# Side-chain swaps in a nanobody against a DUF5615 protein

The target is a DUF5615 family PIN-like protein from Saprospirales.

Target sequence: MLRFKLDENFSPSLTLKFKKRGFDAESVLDEKLSGSPDEDIFNICKLENRCLITLDLDFSNIIRFPADQTNGIIVVRPNRPANFEVMQTMTNLLLDQLSKNDPKGCLWILEPHQLRIRKPETE

Starting nanobody, numbered sequentially along the chain: EVQLVESGGGLVQPGGSLRLSCAASGRISGDWTVAWFRQAPGQEREFVAGITWDGGFTLYADSVRGRFTNSRDNSKNTLYLQMNSLRAEDTAVYYCAASSDEWYIISEGREEYKYWGQGTLVTVSS

Predicted starting complex, target first:
């Protein structure tokens, strides 16, 4: 079962969408982690074996946040203001990809019309 | 350098099937993305389907989802587009496109693809 940690930009209703798809999803809001340094969020996700899902592009820095040591990092980039409808659309797109692909060890950057993936190096 | 040559276009009746091939000259490996685009007369070139060369990730335009399937044959350095349940609105010149990056990138934007074939015409008509 894929396990996720969603940042504060994902409302409780969006977190519920993950759970309805059979994923073990938690939010940083539920754990009072809002405002924590990015390194703390990264380490908590690593310790809990959860893929981080965030709108914060800082987490795409592979030197600061090496996804290959984690269950994955997914950065969602709507490329426009993230109102409720936009976040619903982006969440549905992400859930469709997660139904087919395991993000473990990978960095994903998901945009409305593009998916970029950096996989861990082999050998 | 990579060169792409499409083949398999032709005239087909509505409801019929065709399989397009995109043969690549040069090395394509797992960090490549290959896509099909199409252009109907008087229209802009639009995304149809994309696949990472290792086959792990796919993306389909809504208008073709469930009817078209990407596949590849690494031994022949060839991408295929199986087109089923064809409709008149599928009539277009179909282009194969490819790009390489450290990232696997599947994009609906044609600007993300460096290499393009010359196209193959598909006509769906009774």

Every structure and outcome here is a computed prediction, and none is a laboratory measurement.

## The CDR2 and CDR3 loops

Q: What happens with D to E at position 54 and W to R at position 103 of the binder?

A: The variant is predicted to bind worse than the start, which stays the running best. In CDR3, W103 lies against target L107, I109, R116, I117 and R118. Arginine keeps only the R118 packing and puts positive charge beside R116 and R118, where repulsion is likely. In CDR2, E54 loses the salt bridge D54 makes with target K119, and binder F57 also loses touch with that lysine. Either swap could be responsible.

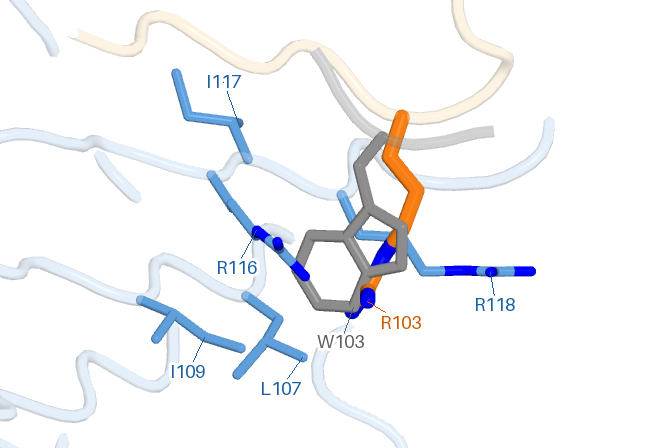
W to R at position 103, with the old side chain gray, the new one orange, and target L107, I109, R116, I117 and R118 blue. Only one of the repeated predictions is pictured each time, with dashes for its possible hydrogen bonds; a bond that most other predictions lack is treated as absent in the text.

Q: How about F to L at position 57 with I to L at position 106?

A: This is expected to be a far weaker binder. In the running best, the F57 ring of CDR2 rests against target N101, W108, L115, I117 and K119, while I106 in CDR3 forms a backbone hydrogen bond with target L115. The variant cannot be placed reliably on the target, so its contacts are unknown. Leucine may cover the ring's patch poorly, but neither swap is tested alone.

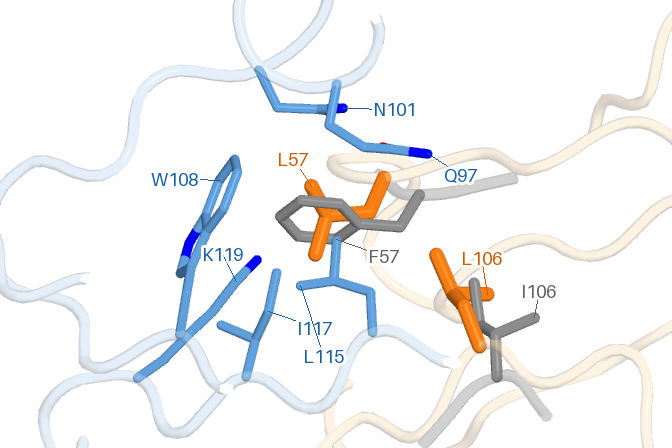
F to L at position 57 and I to L at position 106, with target Q97, N101, W108, L115, I117 and K119.

Q: What does I to T at position 105 do?

A: Predicted binding is about the same, and the swap is not kept. Both side chains sit against target Q114 and R116. Threonine is smaller and more polar, but it branches next to the backbone as isoleucine does, which may preserve the fit.

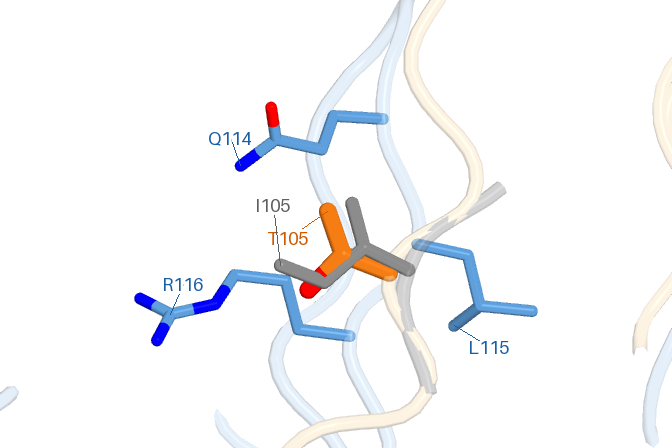
I to T at position 105, beside target Q114, L115 and R116.

Q: What comes of G to K at position 56 plus E to N at position 108?

A: The pair is predicted to bind far worse. Beforehand, G56 in CDR2 only grazes target N101, while E108 in CDR3 lies against target H113, making a backbone hydrogen bond and a further hydrogen bond to it. No dependable bound structure emerges afterward. Lysine might crowd a spot suited to glycine, or asparagine might be too short.

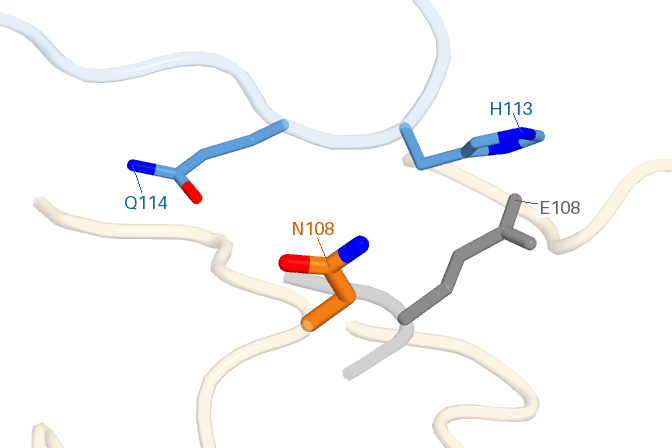
E to N at position 108, near target H113 and Q114.

Q: And I to M at position 105?

A: A much weaker binder is expected. Methionine touches target Q114 and R116 just as isoleucine does, so the contacts do not explain the drop. Since threonine is tolerated in this same design, branching near the backbone may matter. It favors an extended chain, and flexible methionine lacks it.

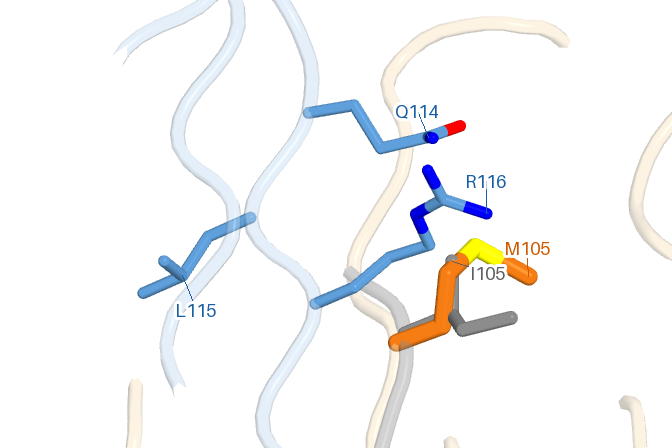
I to M at position 105, beside target Q114, L115 and R116.

Q: What if F to L at position 57 comes with I to P at position 106?

A: This variant is predicted to bind far worse, and its position on the target is uncertain. Proline has no backbone NH and restricts the chain's shape, so it could disrupt the pairing of I106 with target L115. The broad packing of the binder's F57 ring may be missed too.

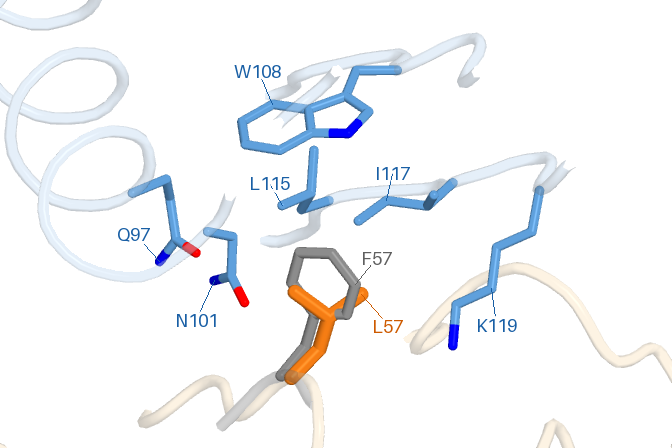
F to L at position 57, with target Q97, N101, W108, L115, I117 and K119.

## CDR1 and the CDR3 strand

Q: What is the effect of D to R at position 31?

A: The variant is predicted to bind better and becomes the running best. D31 in CDR1 has no stable contact with the target, whereas arginine just reaches target E121. Trading negative for positive charge near a glutamate plausibly helps, though the contact is marginal.

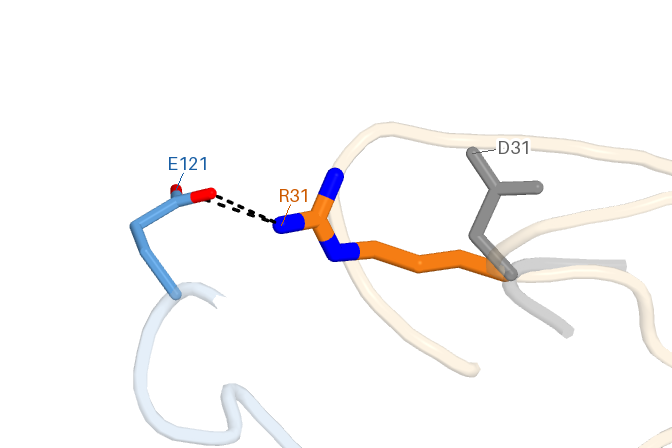
D to R at position 31, near target E121.

Q: With R31 in place, what about Y to I at position 104 and E to H at position 108?

A: This is expected to be a stronger binder, and both swaps join the running best. I104 keeps the backbone hydrogen bond to target I117 and the packing against K119, but not tyrosine's packing against I117. H108 keeps the backbone bond and packing with target H113, without glutamate's extra hydrogen bond. Binder F57 also loses contact with target K119.

These losses do not explain a gain. Isoleucine's preference for strands or a good fit between histidine rings could contribute, but neither swap can take the credit alone.

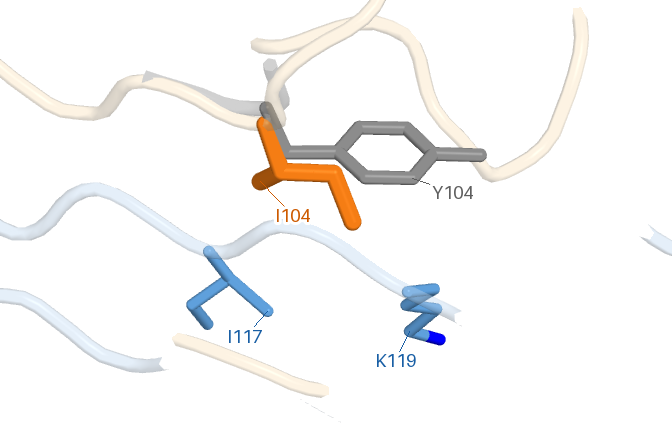
Y to I at position 104, with target I117 and K119.

Q: How does I to L at position 28 fare?

A: Predicted binding is essentially unchanged, so the running best keeps I28. Neither side chain at this CDR1 position makes lasting contact with the target, which fits a neutral result.

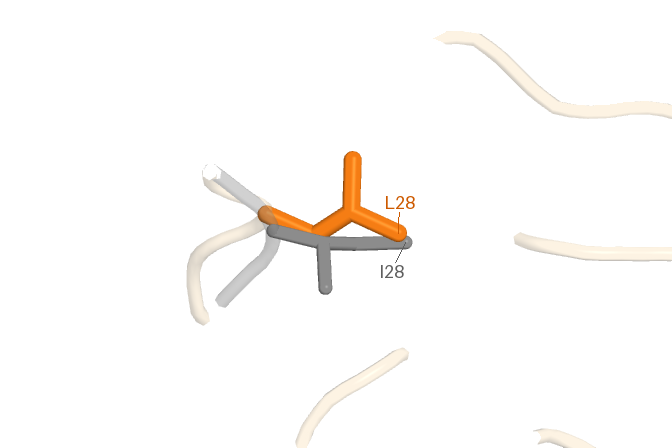
I to L at position 28, with no target residue close enough to draw.

## Around target H113, Q114 and R116

Q: What follows from H to A at position 108?

A: The variant is predicted to bind worse. Alanine preserves the backbone hydrogen bond with target H113 but no longer packs against it. As the only swap, it suggests that the binder's histidine ring adds something beyond backbone pairing.

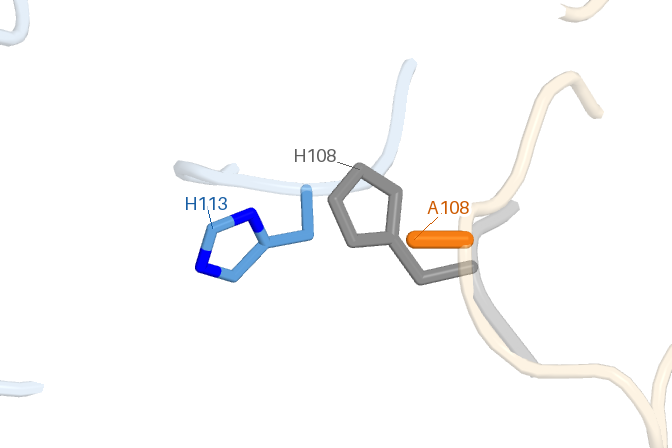
H to A at position 108, beside target H113.

Q: What if D to S at position 54 accompanies H to A at position 108?

A: Again a weaker binder than the running best is expected. By now D54 no longer holds its salt bridge to target K119, and serine finds no steady partner either. The lost packing on target H113 seems enough to account for the result.

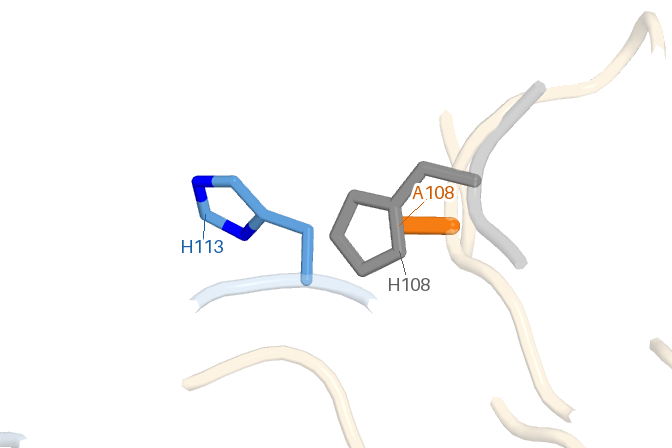
H to A at position 108, facing target H113.

Q: And H to A at position 108 with R to K at position 110?

A: This combination is also predicted to bind worse. Position 110 in CDR3 stays positive and has no consistent target contact either way. A108 again gives up the packing against target H113, the likelier cause.

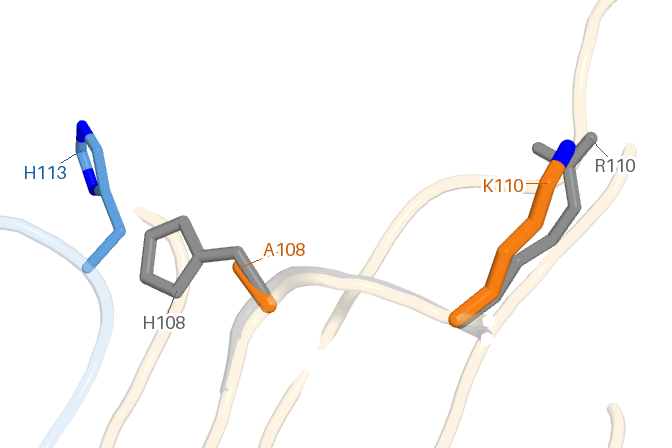
H to A at position 108 and R to K at position 110, with target H113.

Q: What does H to L at position 108 do?

A: It is expected to make a far weaker binder. Leucine retains both the backbone bond and the packing with target H113, yet suffers a larger drop than alanine, so contact alone is no explanation. Perhaps this site suits a flat, polar ring and tolerates a small side chain better than a branched, greasy one.

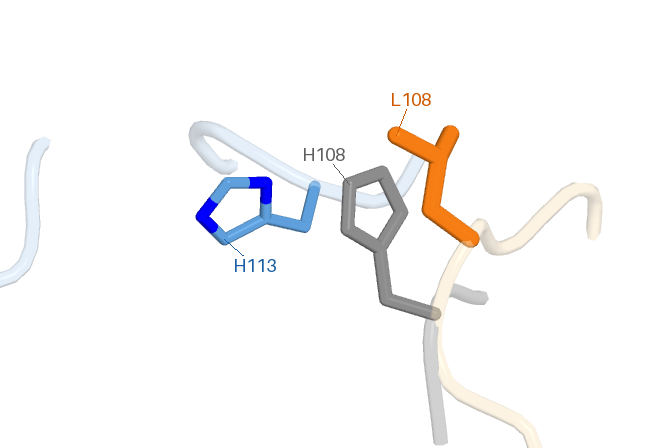
H to L at position 108, beside target H113.

Q: How do I to L at position 28 and I to T at position 105 fare together?

A: They are predicted to bind worse. L28 still has no stable target contact, and T105 still meets target Q114 and R116, leaving no visible cause. Each swap is about neutral alone, but threonine's solo test precedes the changes at binder positions 31, 104 and 108. Its new neighbors may matter, or small costs may add up.

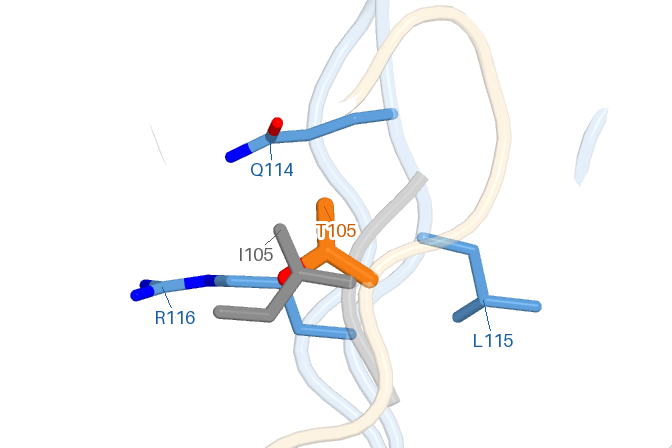
I to T at position 105, with target Q114, L115 and R116.

Q: What about S to H at position 107 with E to T at position 112?

A: The variant is predicted to bind much worse. In CDR3, S107 both touches target Q114 and hydrogen bonds to it, while the bulkier histidine only touches it. T112 also loses the faint contact E112 has with that glutamine. The missing hydrogen bond is a plausible cause, although the swaps are not separated.

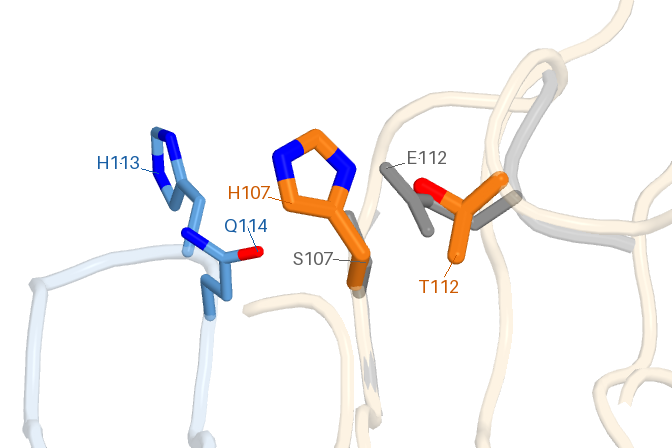
S to H at position 107 and E to T at position 112, near target H113 and Q114.

Q: What happens when T to S at position 52 joins H to A at position 108?

A: The variant is expected to bind about as well as the running best, and is not kept. A108 loses its packing on target H113 as before, and neither residue at CDR2 position 52 steadily contacts the target. Serine may offset alanine's cost indirectly, but the contacts do not show how.

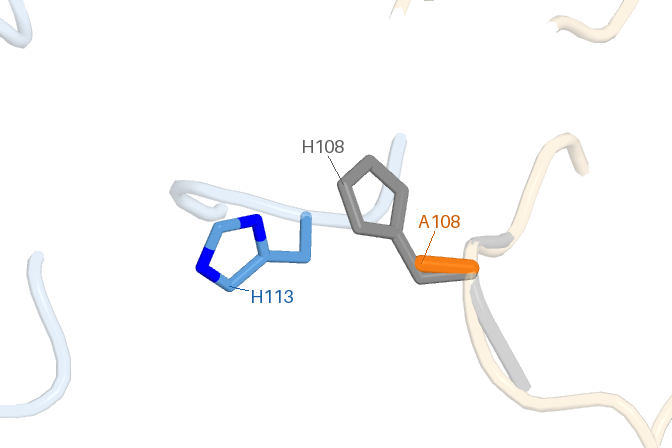
H to A at position 108, next to target H113.

## The whole interface

The best design carries D to R at position 31, Y to I at position 104 and E to H at position 108. It is predicted to bind far better than the start, with a confidently modelled interface.

Final sequence: EVQLVESGGGLVQPGGSLRLSCAASGRISGRWTVAWFRQAPGQEREFVAGITWDGGFTLYADSVRGRFTNSRDNSKNTLYLQMNSLRAEDTAVYYCAASSDEWIIISHGREEYKYWGQGTLVTVSS

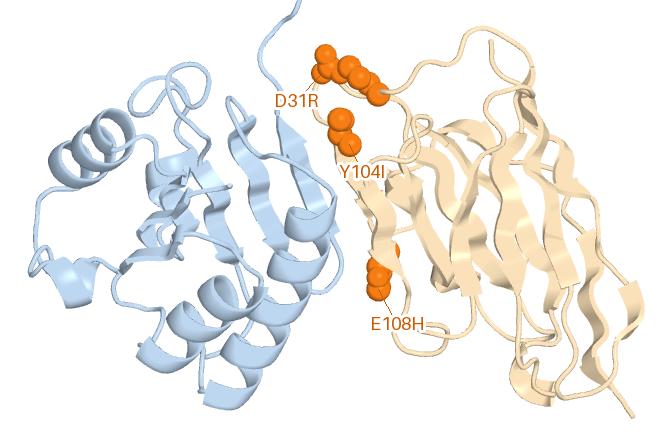
The final complex, with the target pale blue, the binder pale orange and side chains that differ from the start as orange spheres.

The predictions favor a CDR3 that runs alongside the target's strand, with binder I104, I106 and H108 making backbone hydrogen bonds to target I117, L115 and H113. Along it, they favor tryptophan at 103 for broad packing, branched isoleucine at 105, a small hydrogen-bonding serine at 107, and histidine over alanine or leucine at 108. Binder E102 adds a salt bridge to target R118, though no variant tests it.

In CDR2, the favored design keeps aromatic F57 against target N101, W108, L115 and I117, while binder G56 and T58 form backbone hydrogen bonds to target N101 and Q97. In CDR1, arginine is preferred to aspartate at 31, near target E121.

The clearest things to avoid in the binder are methionine at 105 and leucine at 108. On the less direct evidence of paired swaps, the predictions also discourage positive charge at 103, losing the ring at 57, leucine or proline at 106, and bulky side chains at 56 or 107.